Client: What surface of the target does this binder cover?

Consultant: The target is a sigma-70 family RNA polymerase sigma factor from Eubacteriales. The binder, a 65-residue minibinder, lays two helices across a largely helical surface of aliphatic and aromatic side chains, bordered by charged ones. All structures and binding changes here come from computed interfaces, not from measurements.

Client: The target sequence is: MNDPEIIELYWNKNTKAISASMDKYGSYCFTVANGILGDAQDSEECVNDTWLRAWNAIPPTRPTVLKVFFAKITRHLSFDRYKAKKSLKRGGGETMLVLEELAECIADESDVESQVGAKILGKSINRFVLSLSEREQNLFVRRYFFSEPIKSIADRYDTNENNVNVTLSRIRKRLRSHLSKEGYFDE

The starting binder is: PNPKRIFEVREEAIEKGVKYIRKMLRLKREAPESELERLLRELEREAKRDFDALFELHIEAAFED

Here is the predicted structure of the unmutated complex.
């Protein structure tokens, strides 16, 4: 079924619009949702919600490119669901915990009063991150700058929490060494 | 994906992280004991808000055509 035919099903309030949309664009929209959510059940729910949202928008909307129209709805719903899930997981303290963990490798007692600007130090840390393997970069960034819990990271990369913790610990030691060599710590 | 934008968002997240770490350490050193827990919770709330916003930008850049 071509896109104009599907759009006319929506305009005529024919429920076949939903099945035609799923048949043609279901797999594509699932790929979009799963790229954000990483959960098959949540992704399927977002895809199903995409058709309901389109049902209420068409009419009066007449999409120029139906594939892009569906993808935009699916991304929006997936971002909303992701934010809701992240809010529920924020029962307390994870951001503070990761700040304290990172502080151990980028500051000491004498460095608390350092004159080095946060932008300059941040650029040095960003260069260090680029020197890591792709897997190491992903683990470090998700933990320390996106506050992802260790269990969530382990599940995402198909490993266990001990492996993530050991890997992050090794990266933190390398970061402290990198900053020491660049002169960010008093001697 | 937009690699240039991903790099820029990461750089801003790292800079913000450094700033919040320094604020945290300053509070631990200087805040009155009776206020410290409240001030750290406020700092955490602010940091989380900023990192969540930067994470959304990261996801947008990662899924840009």
């Amino acid at each position: 079924m071509n896109d104009p035919e599907i759009i006319e099903l929506y305009w005529n309030k024919n429920t076949k619009a939903i099945s035609a949309s799923m048949d043609k664009y279901g797999s594509y929209c699932f790929t979009v949702a799963n790229g954000i959510l990483g959960d098959a059940q949540d992704s399927e729910e977002c895809v199903n919600d995409t058709w309901l949202r389109a049902w209420n928008a068409i009419p009066p909307t007449r999409p120029t490119v139906l594939k892009v129209f569906f993808a935009k709805i699916t991304r929006h719903l997936s971002f909303d669901r992701y934010k809701a899930k992240k809010s529920l997981k924020r029962g307390g303290g994870e951001t503070m915990l990761v700040l304290e963990e990172l502080a151990e490798c980028i500051a000491d007692e004498s460095d608390v009063e350092s004159q080095v600007g946060a932008k300059i130090l941040g650029k040095s840390i960003n260069r260090f991150v680029l020197s890591l393997s792709e897997r190491e970069q992903n683990l470090f960034v998700r933990r320390y700058f996106f506050s992802e819990p260790i269990k969530s990271i382990a599940d995402r990369y198909d490993t266990n929490e001990n492996n993530v913790n050991v890997t992050l610990s090794r990266i933190r030691k390398r970061l402290r060494s990198h900053l020491s060599k660049e002169g960010y710590f008093d001697e | 994906p937009n690699p240039k934008r991903i790099f820029e968002v990461r750089e801003e997240a790292i800079e913000k992280g450094v700033k919040y770490i320094r604020k945290m350490l300053r509070l631990k050193r200087e805040a009155p004991e009776s206020e410290l827990e409240r001030l750290l919770r406020e700092l955490e709330r602010e940091a989380k808000r900023d990192f969540d916003a930067l994470f959304e930008l990261h996801i947008e850049a990662a899924f840009e055509d």

Call the best design so far the parent. How does mutating binder arginine 10 to phenylalanine rank against it?

Consultant: Arg10, in the first helix, rests against target Val141. The mutant ranks below the parent in predicted binding. It has no reliable pose, so contacts cannot explain why.

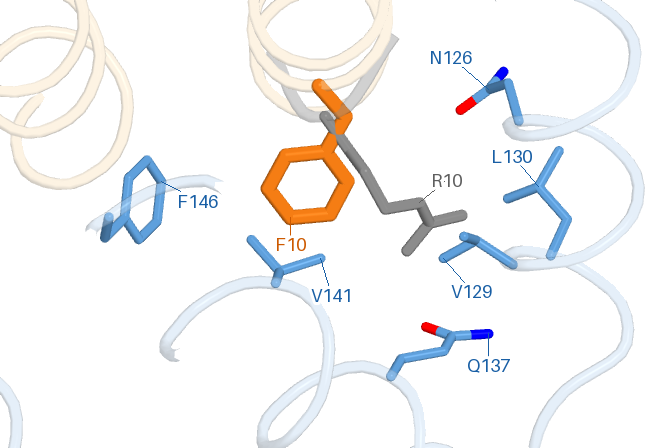
Arginine 10 to phenylalanine near target Gln137 and Val141, with the old side chain gray, the new one orange and target residues blue. Throughout, dashed lines are the polar contacts of just the one model drawn; the discussion ignores those that don't recur across predictions.

Client: Take isoleucine 14 to alanine, lysine 19 to glutamate and tyrosine 20 to histidine together. Stronger, weaker or unchanged?

Consultant: Ile14 meets target Gly122, Ile125, Asn126 and Phe145, Lys19 meets Ala118, and Tyr20 meets Leu99. Predicted binding is far weaker. The mutant's placement is uncertain, and no single mutation can be blamed.

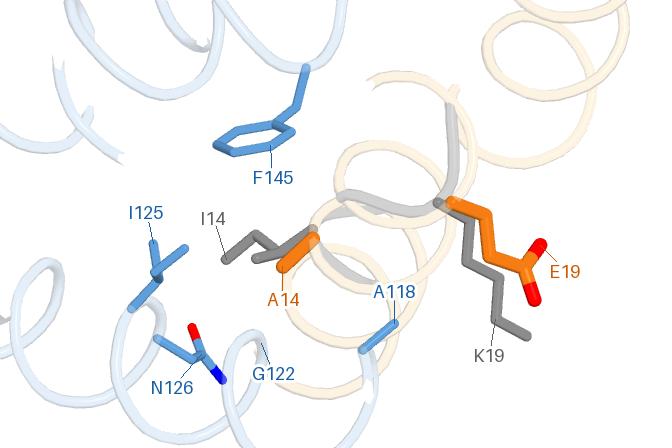
Isoleucine 14 to alanine and lysine 19 to glutamate, overlaid on the parent's pose near target Ala118, Ile125 and Phe145.

Client: With alanine 13 to aspartate, arginine 29 to methionine and leucine 43 to glutamine, is binding lost?

Consultant: Ala13 touches target Phe145, while Arg29 only grazes Val112, and Leu43 grazes Met96 and Leu99. Yes, predicted binding declines sharply. No dependable pose emerges, though a carboxylate against an aromatic ring is one plausible cost.

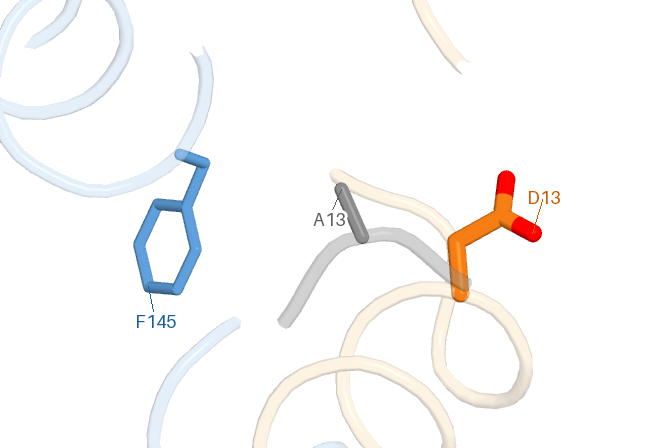
Alanine 13 to aspartate, overlaid on the parent's pose beside target Phe145.

Client: Does glutamate 44 to valine enhance affinity?

Consultant: Glu44, in the second helix, hydrogen-bonds to the target backbone from Gly93 through Met96. No, predicted affinity is greatly diminished. The pose is unresolved, but valine's side chain cannot form those bonds, which probably matters.

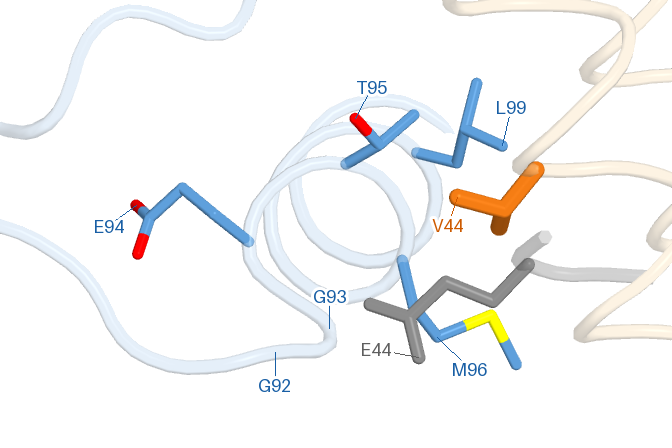
Glutamate 44 to valine beside target Gly93, Glu94, Thr95 and Met96.

Client: Is leucine 40 to methionine harmful or helpful?

Consultant: Leu40, in the second helix, leans on target Met96. Neither, by the predictions, so the parent stays. Met40 keeps that contact and binder Leu43 joins it, while binder Glu44 loses some backbone bonds. The two hydrophobic side chains seem interchangeable here.

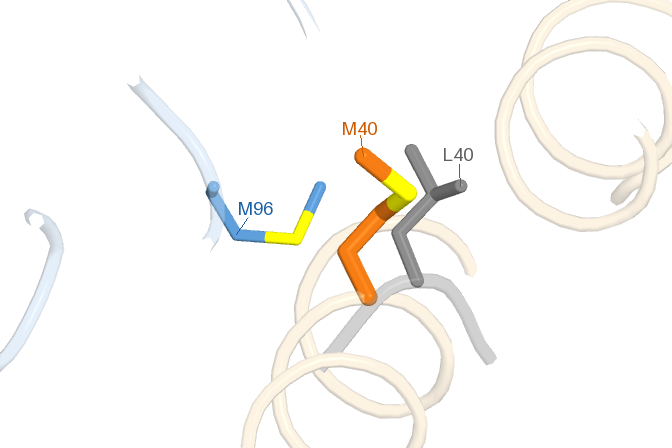
Leucine 40 to methionine beside target Met96.

Client: Where does glutamate 11 to tyrosine rank?

Consultant: Glu11, in the first helix, just brushes target Lys123 and Asn126. The mutant is predicted to fall below the parent. Without a trustworthy pose, the reason stays open.

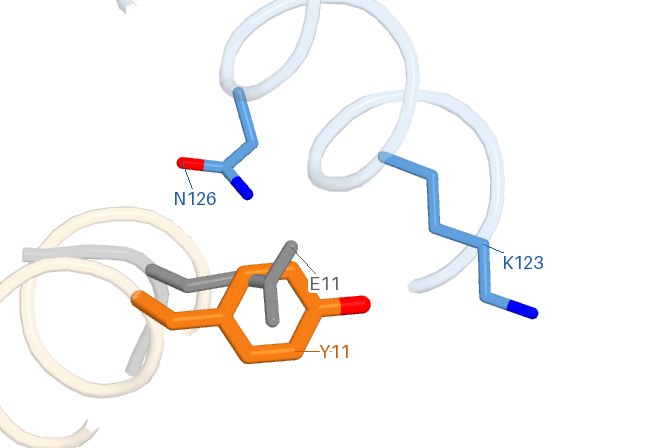
Glutamate 11 to tyrosine near target Lys123 and Asn126.

Client: How would you sort alanine 13 to phenylalanine, lysine 19 to glutamate and isoleucine 21 to valine: stronger, weaker or unchanged?

Consultant: Ala13 touches target Phe145, Lys19 touches Ala118, and Ile21 sits among Leu99, Leu102, Ala103 and Ile106. The mutant is a stronger predicted binder and becomes the parent. Phe13 reaches target Phe146 as well as Phe145, Glu19 and Val21 keep the old partners, and binder Leu25 gains target Ala103. Aromatic packing may help, but the credit cannot be divided.

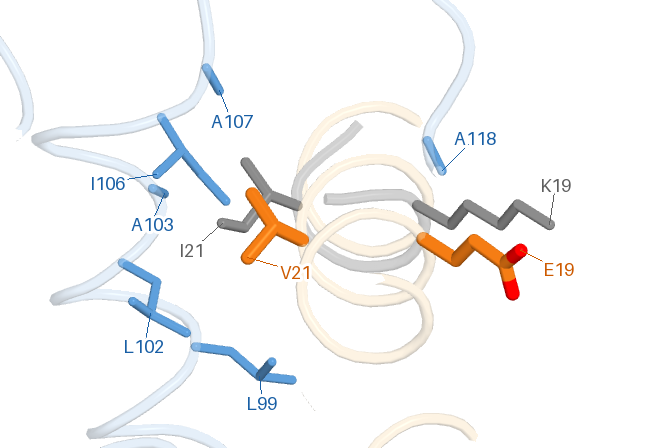
Isoleucine 21 to valine and lysine 19 to glutamate near target Leu99, Ile106 and Ala118.

Client: With isoleucine 14 to alanine alone, is binding lost?

Consultant: Ile14 still lies against target Gly122, Ile125, Asn126 and Phe145. Yes, computed binding declines steeply from this parent. No reliable pose is available to explain it.

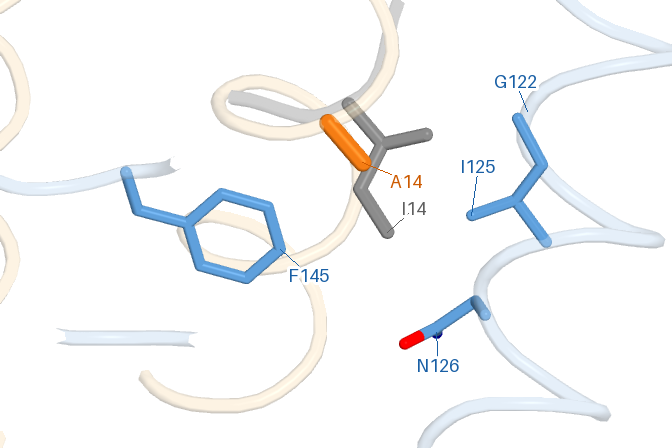
Isoleucine 14 to alanine, overlaid on the parent's pose near target Gly122, Ile125, Asn126 and Phe145.

Client: Does phenylalanine 13 to tyrosine enhance affinity?

Consultant: Phe13 nestles against target Phe145 and Phe146. No, modelled affinity is much diminished. Tyr13 still touches Phe145 and hydrogen-bonds to its backbone, but loses Phe146. Accommodating the hydroxyl may cost more in packing than the bond repays.

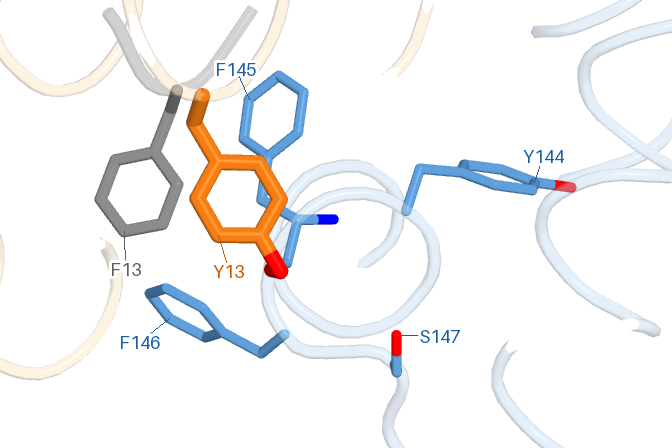
Phenylalanine 13 to tyrosine beside target Phe145 and Phe146.

Client: Is isoleucine 14 to leucine harmful or helpful?

Consultant: Ile14 covers the target patch around Gly122 and Ile125. Apparently neither, as predicted binding is about the same, and the parent stays. Leu14 touches the same residues, as might be expected from its similar size and chemistry.

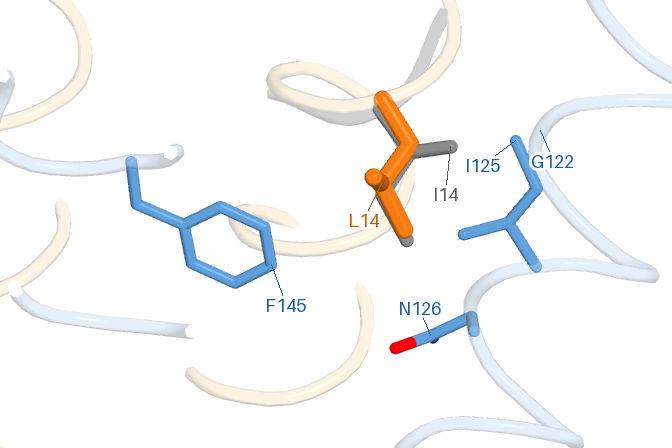
Isoleucine 14 to leucine near target Gly122, Ile125, Asn126 and Phe145.

Client: How does lysine 48 to glutamine rank?

Consultant: Lys48, in the second helix, lies against target Lys86, bringing positive charges together. The mutant ranks above the parent in predicted binding and replaces it. Neutral Gln48 still touches Lys86, probably keeping the packing without the repulsion.

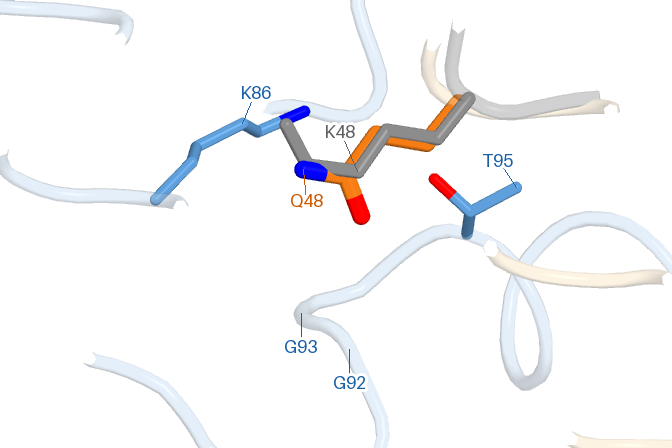
Lysine 48 to glutamine near target Lys86 and Thr95.

Client: And glutamate 46 to aspartate: stronger, weaker or unchanged?

Consultant: Glu46, in the second helix, has no lasting contact with the target. Essentially no change is predicted, and the parent stays. Asp46 has none either, which likely explains the indifference.

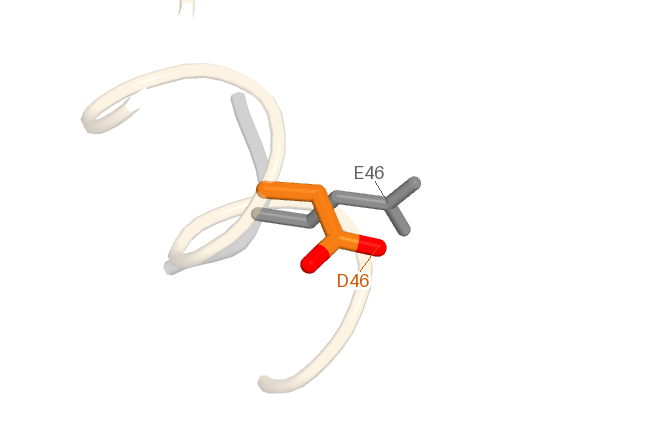
Glutamate 46 to aspartate, with no target residue close enough to draw.

Client: With isoleucine 14 to alanine on the current parent, is binding lost?

Consultant: Ile14 again contacts target Gly122, Ile125, Asn126 and Phe145. No, predicted binding is gained, and this mutant becomes the parent. Ala14 gives up Asn126, but the backbone of binder Phe7 now hydrogen-bonds to it, and binder Arg10 and Glu11 gain packing against target Val141 and Lys123, respectively. A smaller side chain may let the helix settle closer. Yet the same mutation fares far worse on the parent with Lys48, and the contacts don't explain the reversal, so alanine is not generally preferable.

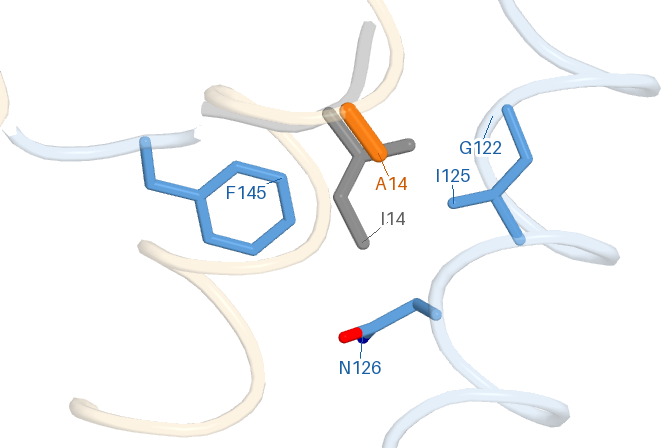
Isoleucine 14 to alanine near target Gly122, Ile125, Asn126 and Phe145.

Client: Do arginine 10 to glycine, arginine 22 to phenylalanine and phenylalanine 55 to lysine together enhance affinity?

Consultant: Arg10 hydrogen-bonds to target Gln137 and touches Val141 and Phe145. Arg22 bonds to the backbone of target Val116, and Phe55 sits among target Ile36, Phe79, Tyr82 and Phe146. No, predicted affinity is greatly diminished. The binder shifts, with Gly10 merely grazing target Leu130, Phe22 meeting Leu121, Gly122 and Ile125, and Lys55 keeping only Phe79 and Tyr82. Lost hydrogen bonds and a charge in a hydrophobic pocket could both contribute.

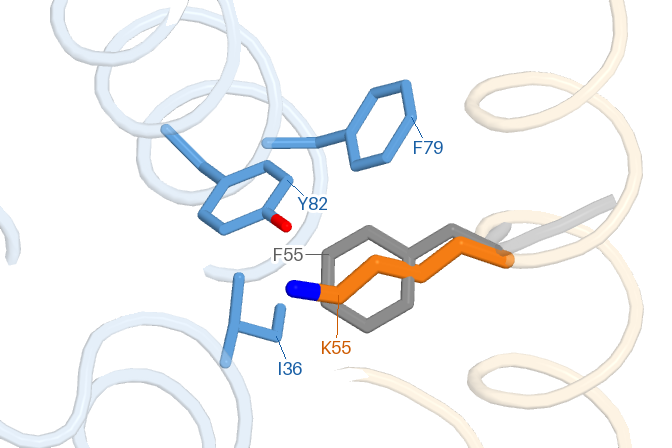
Phenylalanine 55 to lysine near target Ile36, Phe79 and Tyr82, with the parent overlaid on the mutant's pose.

Client: Is combining leucine 40 to methionine, glutamine 48 to serine and phenylalanine 55 to valine harmful or helpful?

Consultant: Leu40 touches target Met96, Gln48 touches Lys86, and Phe55 occupies that aromatic pocket. Very harmful, the predictions suggest. The binder moves, Met40 and Ser48 scarcely reach the target, and Val55 retains only target Phe79 and Phe146. Valine may underfill the pocket, though its effect isn't isolated.

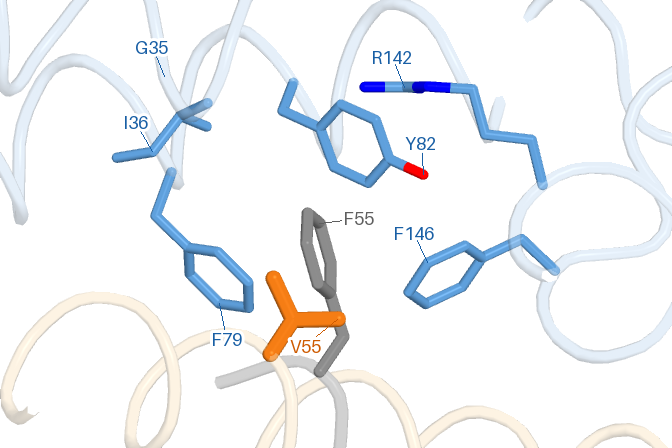
Phenylalanine 55 to valine near target Ile36, Phe79, Tyr82 and Phe146.

Client: Where does phenylalanine 55 to lysine rank by itself?

Consultant: Phe55 bridges target Ile36, Phe79, Tyr82 and Phe146 from the second helix. The mutant ranks far below the parent in predicted binding. Its pose is uncertain, but a flexible, charged chain probably suits this pocket poorly.

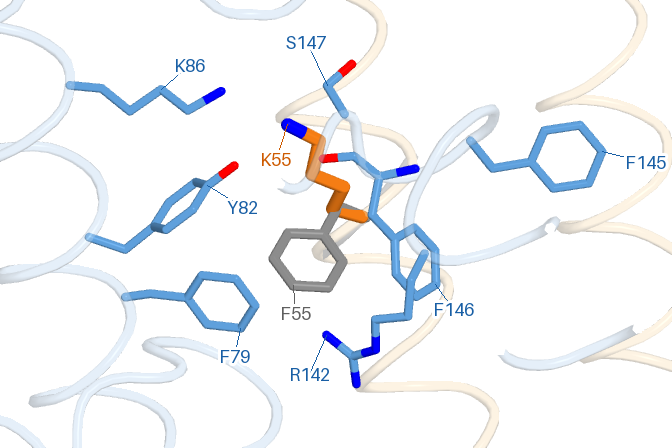
Phenylalanine 55 to lysine, overlaid on the parent's pose near target Phe79, Tyr82 and Phe146.

Client: Take arginine 10 to methionine, phenylalanine 13 to leucine and lysine 28 to arginine. Stronger, weaker or unchanged?

Consultant: Arg10 engages target Gln137, Val141 and Phe145, Phe13 touches Phe145 and Phe146, and Lys28 forms a salt bridge with Glu100. Predicted binding is weaker. Arg28 keeps the bridge, but Met10 and Leu13 each retain only target Phe145, making those two mutations the likelier causes.

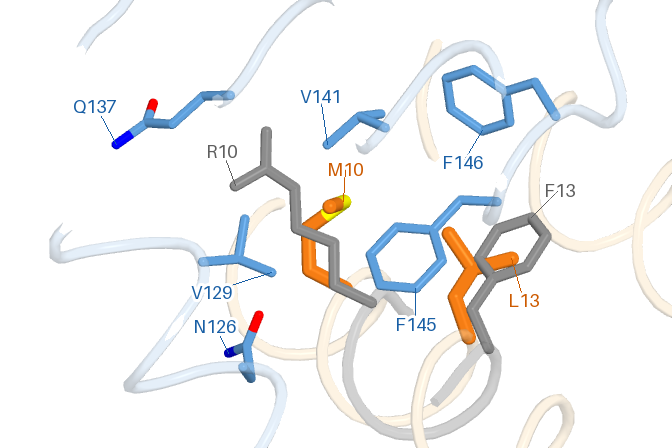
Arginine 10 to methionine and phenylalanine 13 to leucine near target Gln137, Val141, Phe145 and Phe146.

Client: With phenylalanine 13 to alanine, valine 18 to isoleucine and aspartate 65 to arginine, is binding lost?

Consultant: Phe13 meets target Phe145 and Phe146, Val18 meets Ile106, Ala118 and Leu121, and the binder's terminal Asp65 meets Val68. Yes, predicted binding declines. Ile18 adds target Ile125, but Ala13 loses Phe146 and Arg65 holds no stable contact. The missing ring may contribute, although these mutations can't be separated.

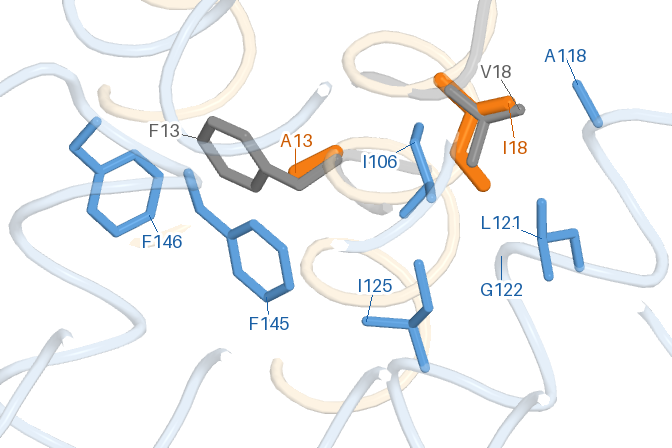
Valine 18 to isoleucine and phenylalanine 13 to alanine near target Leu121, Ile125, Phe145 and Phe146.

Client: Which design comes out best overall?

Consultant: The one carrying alanine 13 to phenylalanine, isoleucine 14 to alanine, lysine 19 to glutamate, isoleucine 21 to valine and lysine 48 to glutamine. It is predicted to bind far better than the start, with a confidently modelled interface.

Its sequence is: PNPKRIFEVREEFAEKGVEYVRKMLRLKREAPESELERLLRELEREAQRDFDALFELHIEAAFED

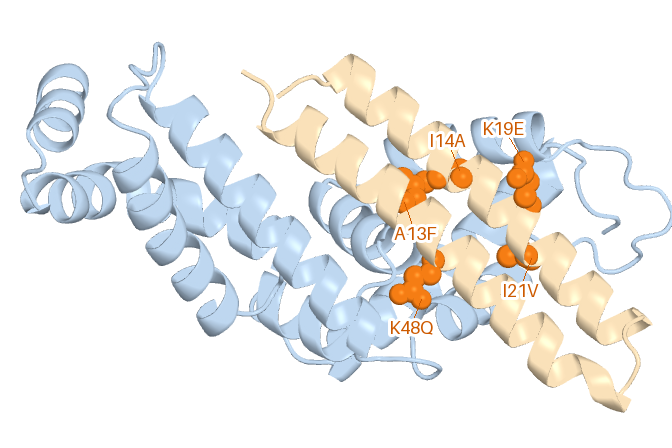
The whole final complex, with the target pale blue, the binder pale orange and side chains that differ from the start as orange spheres.

Client: So what does this target want from a binder?

Consultant: The predictions favor phenylalanine at binder positions 13 and 55, the first against target Phe145 and Phe146, the second among Ile36, Phe79, Tyr82 and Phe146. Hydrophobic binder residues at 18, 21, 24 and 40 cover the surface that includes target Met96, Leu99, Ile106 and Leu121. Position 14 suits an aliphatic side chain, with alanine favored only alongside Gln48.

Among the binder's polar residues, the predictions favor Arg10 near target Gln137 and Val141, Glu44 against the backbone around target Met96, and neutral Gln48 beside target Lys86. They argue against lysine at binder positions 48 and 55, valine at 44, phenylalanine at 10, and tyrosine at 11 or 13.